The target is the bacterial hydrogenase maturation factor HypA: MHEWSLASDFIARIEEEAKQRGASKITNINLKIGSLSGVSVEAFKFAFSVGIKESIISEDALKIEEISAVSKCSDCDKEFSDTMGLDACPYCGSYSKKLVSGNEMFAVSFEMEEKDV

The starting binder is a 120-residue nanobody: QVQLQESGGGLVQAGGSLRLSCAASGSLTGDTDFDWDRQAPGKQRELVATITSGGSTDYADSVKGRFTISRDNAKNTVYLQMNSLKPEDTAVYYCNAEARINPLLVFKYWGQGTQVTVSS

This is the structural model for those sequences.
């Protein structure tokens, strides 16, 4: 996983949308990062902070929520938190499971200020 | 700021039809999956219909055969054709989109919703 490339792609997409809407500033970006995404949150935050130095994205705009991966037990059909991807089903002890969520990062919202003049 | 704008809601008699539109602005491309969900008063939000970037569709059992989701990529617009409407279809309908930028990064978008009311 290359957090610099991820941060660059993220910033580029946000700036592209801002340009299309005539935004002058971006102030609130909500990002969820899954525990099994392979993304280092601290490395991503650092790359992001460097990447926005020449951007309309506010220095404190990024809000990150780390979310635990969720797996579904193939034997009992129950979902369970599986943060490291290594847990047995806590209800029946089976290791037969499928990942439901938590292997990606999601930009779930961002807010922008439009040109006010 | 709303990135998706729903329209086409309103009041309709049972058995009637409505077509909802969801206009996407900006950079939403053919790599984008769309869905419609709805939320009736006092109920949890439920998925109604999905359409993938490849054109595959899926529907909740409660609307199969009555609702059709479609997309017009040239107009950056998704539609929900709702036929044979029933009072239990009364809800606020929301358009949602997911745009995959790369294998790990997904942008999620949603609209503010449009009210559909089906009278008996």
């Amino acid at each position: 996983m290359h957090e610099w490339s991820l941060a660059s792609d993220f910033i580029a997409r946000i700036e592209e949308e801002a340009k299309q809407r005539g935004a002058s500033k971006i102030t609130n970006i909500n990002l969820k990062i899954g525990s099994l995404s392979g993304v280092s949150v601290e490395a991503f935050k650092f790359a992001f902070s460097v990447g926005i130095k020449e951007s309309i994205i506010s220095e404190d705009a990024l809000k990150i929520e780390e979310i635990s991966a969720v797996s579904k037990c193939s034997d009992c059909d129950k979902e369970f938190s599986d943060t490291m991807g290594l847990d047995a089903c806590p209800y029946c002890g089976s290791y037969s499971k499928k990942l439901v969520s938590g292997n990606e990062m999601f930009a779930v919202s961002f807010e922008m200020e439009e040109k006010d003049v | 700021q709303v990135q998706l704008q729903e329209s086409g809601g309103g009041l309709v008699q049972a058995g009637g039809s409505l077509r909802l539109s969801c206009a996407a602005s900006g950079s939403l491309t053919g790599d984008t999956d769309f869905d419609w969900d709805r939320q009736a008063p006092g109920k949890q939000r439920e998925l109604v219909a999905t359409i993938t970037s490849g054109g595959s569709t899926d529907y909740a059992d409660s609307v199969k055969g009555r609702f059709t989701i479609s997309r017009d990529n040239a107009k950056n617009t998704v539609y929900l054709q709702m036929n044979s409407l029933k009072p239990e279809d009364t809800a606020v309908y929301y358009c949602n989109a997911e745009a995959r930028i790369n294998p790990l990064l997904v942008f999620k978008y949603w609209g503010q919703g449009t009210q559909v009311t089906v009278s008996s």

The site combines a target helix, bearing Leu6, Asp9, Phe10, Arg13, Ile14, Glu17, Gln20 and Arg21, with a target strand that begins at Glu104. The nanobody's CDR3 loop pairs backbone to backbone with the strand and rests side chains against the helix, while CDR1 reaches target Gln20. Numbering is sequential along each chain, not by an antibody scheme, and residues belong to the nanobody unless assigned to the target. All structures and outcomes come from computation, with no experiment behind them. Each variant is built on and compared with the current lead, initially the starting nanobody.

Problem: What does p.Leu105Ile + p.Tyr109Lys do to CDR3?

Solution: The variant scores far below the current lead. Leu105 packs against target Asp9, Phe10 and Met105, and Tyr109 hydrogen-bonds to target Arg13 and Glu17. The mutated nanobody cannot be placed reliably, so its contacts are unknown and neither mutation can be singled out.

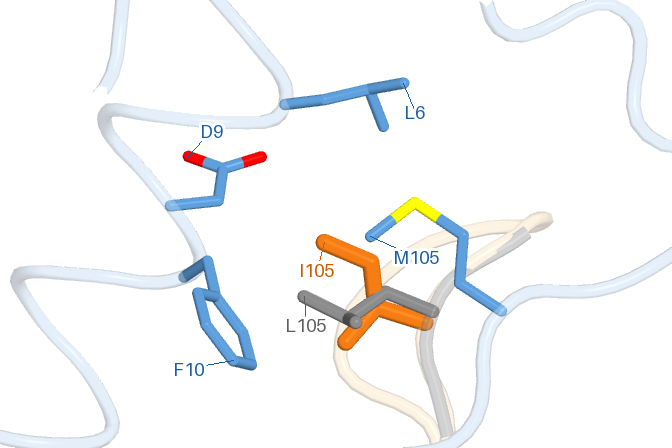
The p.Leu105Ile mutation by target Leu6, Asp9, Phe10 and Met105, with the old side chain gray, the new one orange and target residues blue. Dashes in these pictures mark polar contacts in a single prediction; some don't hold up in repeat predictions, and the text doesn't count them.

Problem: How does p.Ser27Tyr + p.Leu105Phe, with an aromatic ring in each of two loops, compare?

Solution: It ranks worse. Ser27 in CDR1 makes a backbone hydrogen bond to target Gln20, but the variant yields no trustworthy model to compare. A ring may be too bulky where Leu105 fits between the target's helix and strand, though Tyr27 could also be responsible.

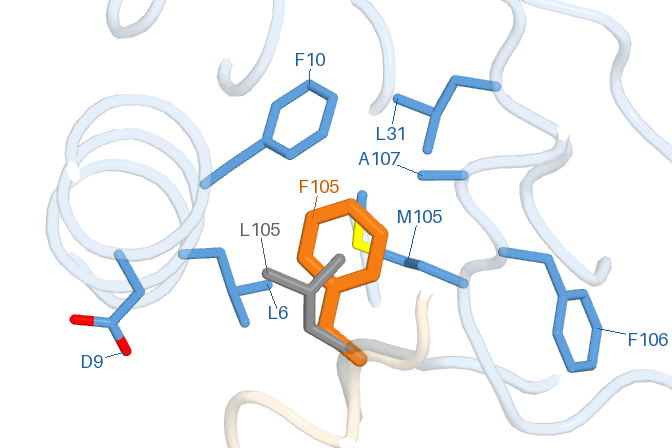
The p.Leu105Phe mutation among target residues including Phe10, Leu31 and Met105.

Problem: What follows from p.Ser27Arg + p.Ile101Val?

Solution: The predicted effect is positive, and this variant becomes the current lead. Arg27 keeps the backbone bond to target Gln20, and the smaller Val101 in CDR3 packs on target Arg13 as isoleucine does. These unchanged contacts do not explain the gain.

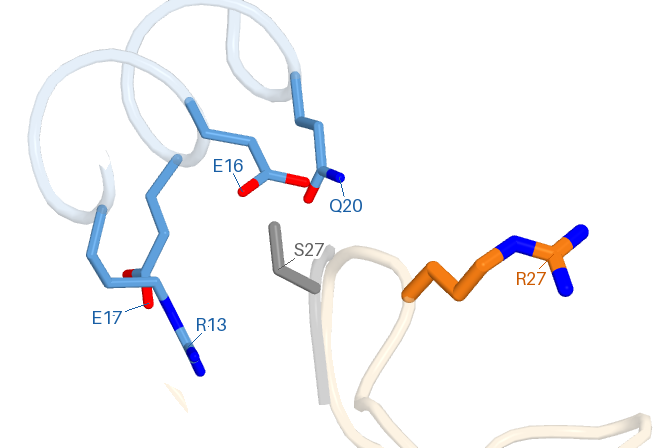
The p.Ser27Arg mutation near target Arg13, Glu16, Glu17 and Gln20.

Problem: Where does p.Val101Thr + p.Val106Ile rank?

Solution: It ranks worse than the current lead. Ile106 retains valine's backbone bonds to target Met105 and Ala107 and its packing on target Phe106, adding target Glu104. However, Thr101 only grazes target Arg13, and Leu105 loses contact with target Asp9. Threonine's hydroxyl may suit the aliphatic stem of that arginine less well than a methyl group.

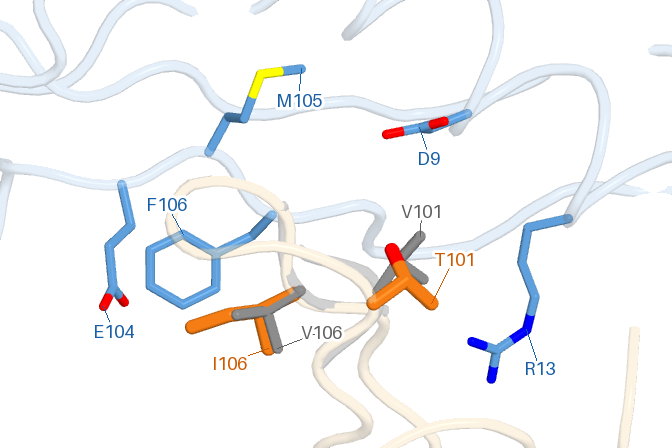
The p.Val101Thr + p.Val106Ile mutations with target Asp9, Arg13, Glu104, Met105 and Phe106.

Problem: With p.Ala99Asn + p.Tyr109Phe, CDR3 gains an amide and gives up a hydroxyl. What is the balance?

Solution: The modelled interaction gets weaker. Asn99 hydrogen-bonds to target Arg13, which alanine hardly reaches. Phe109, though, lacks tyrosine's hydrogen bonds to target Arg13 and Glu17 and only brushes them. The new bond apparently fails to replace the two lost.

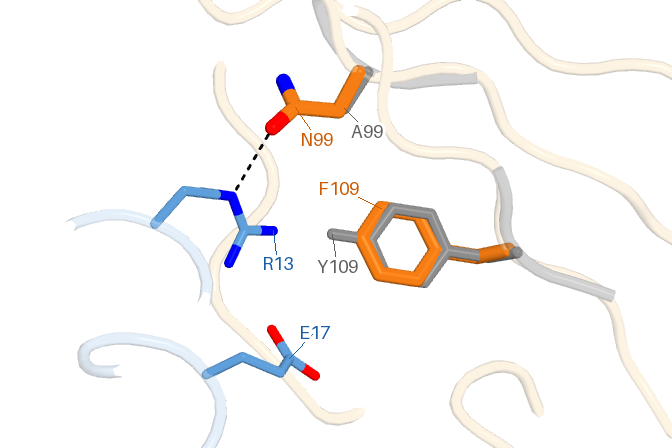
The p.Ala99Asn + p.Tyr109Phe mutations beside target Arg13 and Glu17.

Problem: How does CDR1 respond to p.Arg27Pro?

Solution: The ranking is essentially unchanged, and Arg27 stays. Proline, which has no backbone NH, loses the bond to target Gln20 but packs on target Glu16 and Glu17, while framework Gln3 gains a hydrogen bond to that Glu17. The changes seem to cancel.

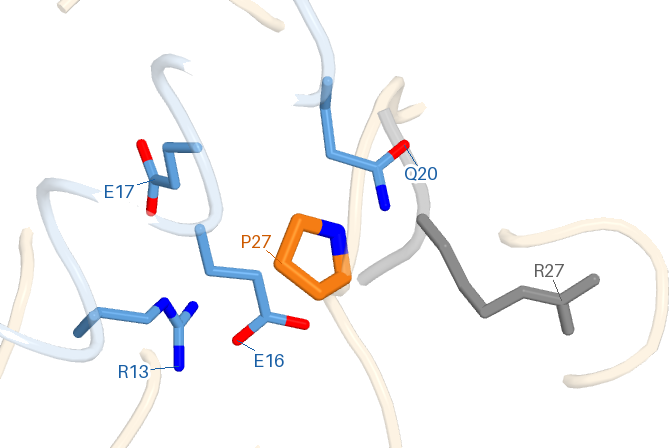
The p.Arg27Pro mutation near target Arg13, Glu16, Glu17 and Gln20.

Problem: What happens in CDR3 with p.Pro103Thr + p.Leu105Val?

Solution: The predicted effect is strongly negative, and no dependable arrangement of the complex emerges. Pro103 scarcely meets target Glu104 but may stiffen the loop, and valine may be too short to match leucine's reach to target Phe10 and Met105. Either could account for the result.

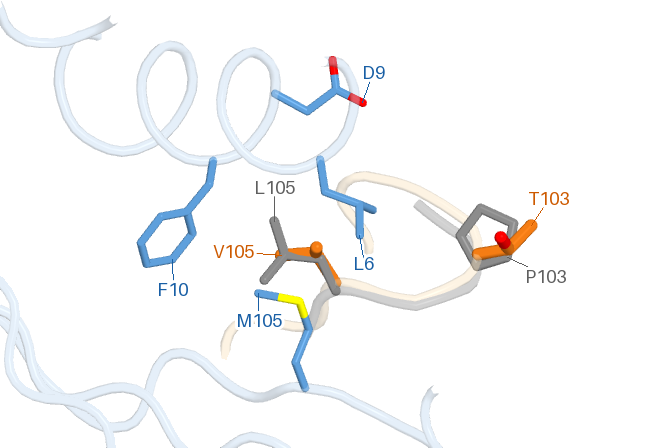
The p.Pro103Thr + p.Leu105Val mutations with target Leu6, Asp9, Phe10 and Met105.

Problem: What does p.Val106Tyr + p.Lys108Met do along the target strand?

Solution: The variant scores above the current lead and replaces it. Both positions keep their backbone bonds and their packing on target Phe106, and the larger Tyr106 also reaches target Glu104. In the framework, Gln1 gains packing on target Ser109 and Phe110, and Val2 a backbone bond to target Glu17. An aromatic ring and an uncharged methionine plausibly cover the target's phenylalanine better, but their shares cannot be separated.

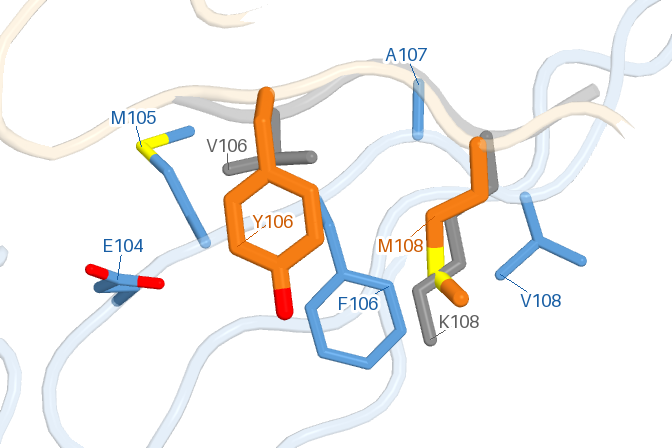
The p.Val106Tyr + p.Lys108Met mutations along target Glu104 to Val108.

Problem: What is the effect of the CDR3 charge reversal p.Glu98Arg?

Solution: The modelled interaction gets stronger, making this the current lead. Neither side chain touches the target consistently. Elsewhere, Gln1 gains a hydrogen bond to the backbone of target Phe110, while Thr29 loses a backbone bond to target Arg13 and a hydrogen bond to target Glu16. The contacts give no clear explanation; a positive charge may suit this acidic target or alter the loop's shape.

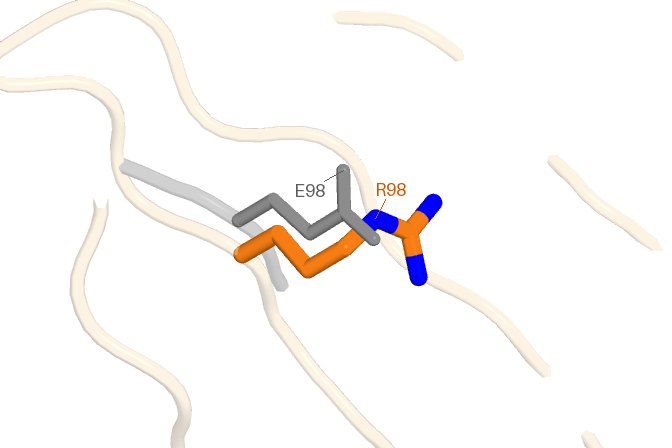
The p.Glu98Arg mutation, with no target residue close enough to be drawn.

Problem: How does p.Tyr109Met fare?

Solution: It ranks far worse. Methionine loses the hydrogen bonds to target Arg13 and Glu17 and the packing on that glutamate, only skimming the arginine. Gln1 also loses contacts with target Arg21, Ser109 and Phe110, despite new packing by Gln3 on target Arg21 and Met108 on target Val108. Together with the Phe109 variant, this suggests that the charged pair favors a hydroxyl held out on a ring.

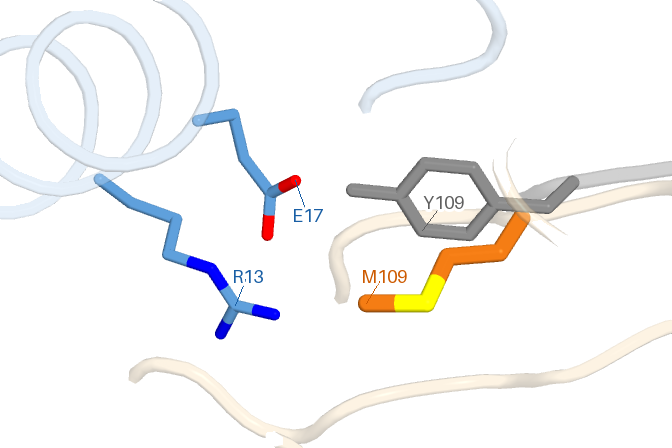
The p.Tyr109Met mutation facing target Arg13 and Glu17.

Problem: What comes of p.Tyr106Gln + p.Phe107Tyr?

Solution: The variant scores far below the current lead, with no reliable placement. Phe107 nestles among target Phe10, Arg13, Ile14, Ala107 and Phe110, a mostly nonpolar pocket where an added hydroxyl could be costly to bury. Gln106 also removes the ring lying on target Phe106, so the cause is uncertain.

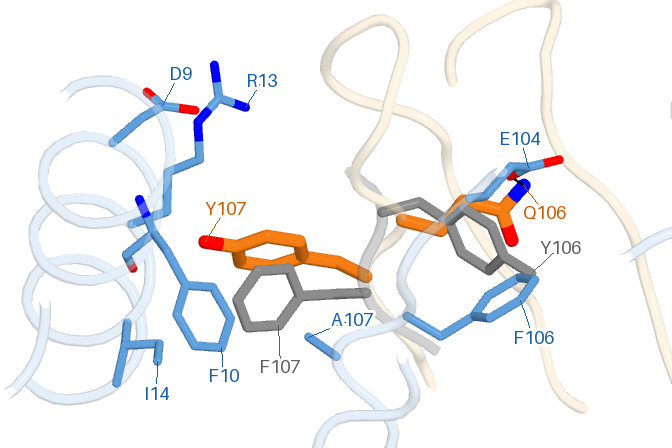
The p.Tyr106Gln + p.Phe107Tyr mutations with target residues including Phe10, Arg13, Ile14 and Phe106.

Problem: And what of p.Leu104Phe + p.Tyr106Glu?

Solution: The modelled interaction gets much weaker, and the binding geometry is unresolved. Leu104 packs against target Leu6, Ser37, Val39 and Met105, where phenylalanine might be crowded. Glu106 would also bring a negative charge close to target Glu104, inviting repulsion.

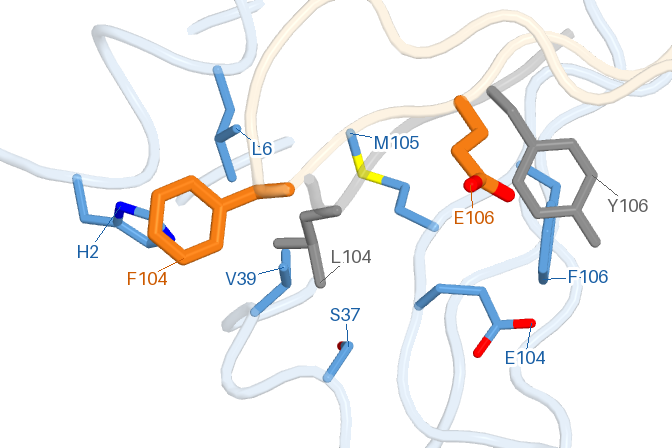
The p.Leu104Phe + p.Tyr106Glu mutations with target residues including Leu6, Val39, Glu104 and Phe106.

Problem: How does p.Leu104Val + p.Tyr106Phe compare at the same positions?

Solution: The predicted effect is negative. Val104 keeps the backbone bond to target Met105 and packs on it and target Glu104, but no longer reaches target Leu6, Ser37 or Val39. Phe106 preserves tyrosine's contacts, while Gln1 trades its hydrogen bonds and its contact with target Ser109 for packing on target Arg21. An underfilled pocket at 104 probably contributes.

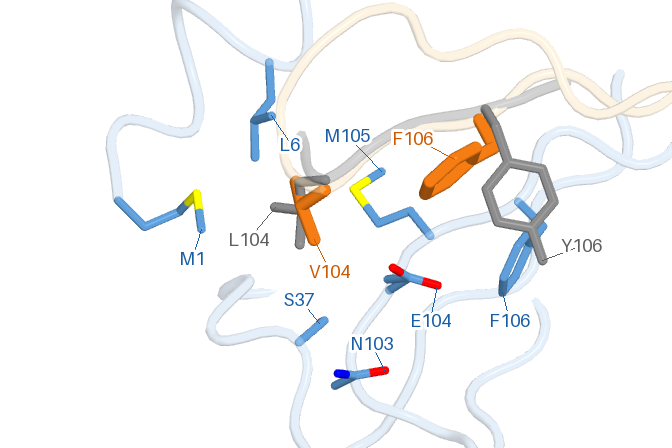
The p.Leu104Val + p.Tyr106Phe mutations with target residues including Leu6, Ser37, Met105 and Phe106.

Problem: What does p.Tyr106Leu do by itself?

Solution: This variant scores below the current lead. Leucine keeps the backbone bonds and still packs on target Glu104 and Phe106. Nearby, Leu104 loses packing on target Ser37 and Met105, while Leu105 regains target Asp9. Tyrosine's broad ring may help seat this stretch of the loop.

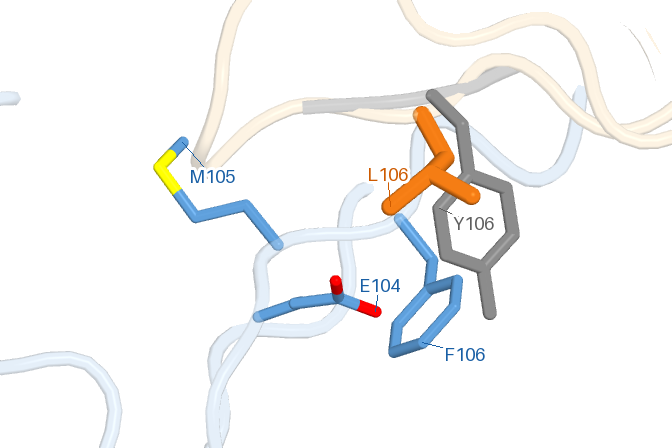
The p.Tyr106Leu mutation beside target Glu104, Met105 and Phe106.

Problem: Where does p.Pro103Ala + p.Tyr106Phe fall?

Solution: It ranks worse. Ala103 is as marginal to target Glu104 as proline, and Phe106 keeps tyrosine's contacts. Farther away, Gln1 loses its backbone bond to target Arg21 and its packing on target Ser109, and Val2 stops packing on target Glu17. A looser loop or the missing hydroxyl could be responsible; the local contacts cannot say.

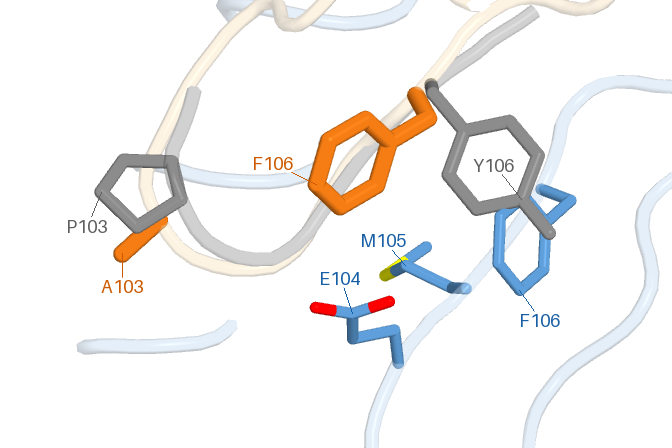
The p.Pro103Ala + p.Tyr106Phe mutations near target Glu104, Met105 and Phe106.

Problem: What does p.Gly26Ser do in CDR1?

Solution: The predicted effect is neutral, and Gly26 stays. Serine hydrogen-bonds to target Gln20, where glycine makes no steady contact. A bond at the rim presumably earns little because water can satisfy both partners.

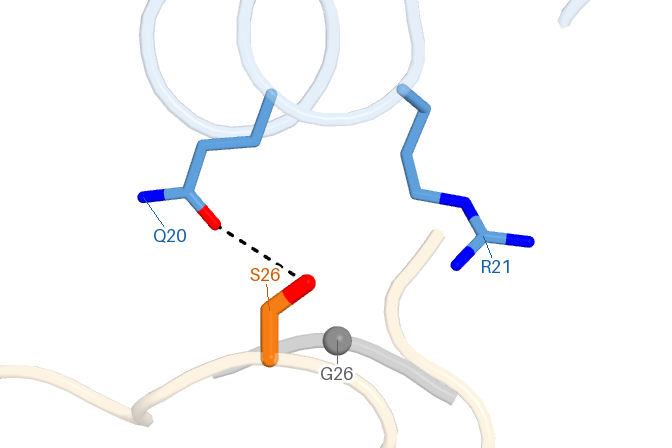
The p.Gly26Ser mutation near target Gln20 and Arg21.

Problem: What results from p.Leu104Ser + p.Phe107Tyr?

Solution: The variant ranks far worse and gives no credible model of the complex. Both mutations bring hydroxyls to largely nonpolar sites, and serine also lacks leucine's reach toward target Leu6 and Val39. Either could be at fault.

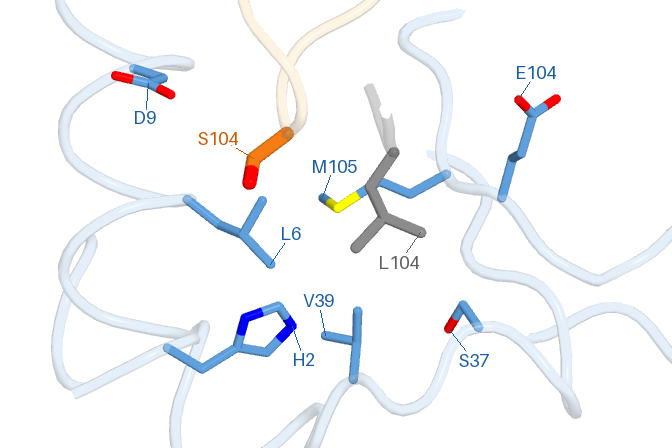
The p.Leu104Ser mutation, laid onto the earlier design's pose, near target Leu6, Ser37, Val39 and Met105.

The best design carries p.Ser27Arg + p.Glu98Arg + p.Ile101Val + p.Val106Tyr + p.Lys108Met and ranks far better than the start, with moderate confidence in its predicted interface.

Its sequence is: QVQLQESGGGLVQAGGSLRLSCAASGRLTGDTDFDWDRQAPGKQRELVATITSGGSTDYADSVKGRFTISRDNAKNTVYLQMNSLKPEDTAVYYCNARARVNPLLYFMYWGQGTQVTVSS

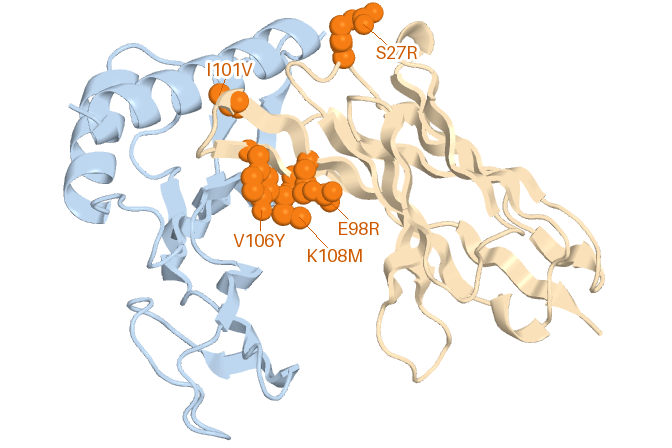
The whole final complex, with the target pale blue, the binder pale orange and side chains that differ from the start as orange spheres.

On HypA, the predictions favor a CDR3 that pairs with the backbone of target Met105 and Ala107 and fills the adjoining hydrophobic surface. That means leucine at 104 toward target Leu6 and Val39, leucine at 105 against target Phe10, and phenylalanine at 107 by target Phe10 and Ile14, although these positions are only ever changed alongside another. Tyrosine at 106, accompanied by methionine at 108, is favored over target Phe106, and tyrosine at 109 bridges target Arg13 and Glu17. Arg100 and Asn102 keep polar links to target Glu104 and Asp9, respectively, and are untested. Arginine is preferred to glutamate at 98, and the arginine at 27 and valine at 101 are favored as a pair, while extra contacts at the CDR1 rim add little.

The predictions argue against reshaping the side chains at 104 and 105, adding a hydroxyl at 107, or replacing Pro103 or either tyrosine at 106 and 109, especially with a polar or acidic chain at 106 or a flexible one at 109.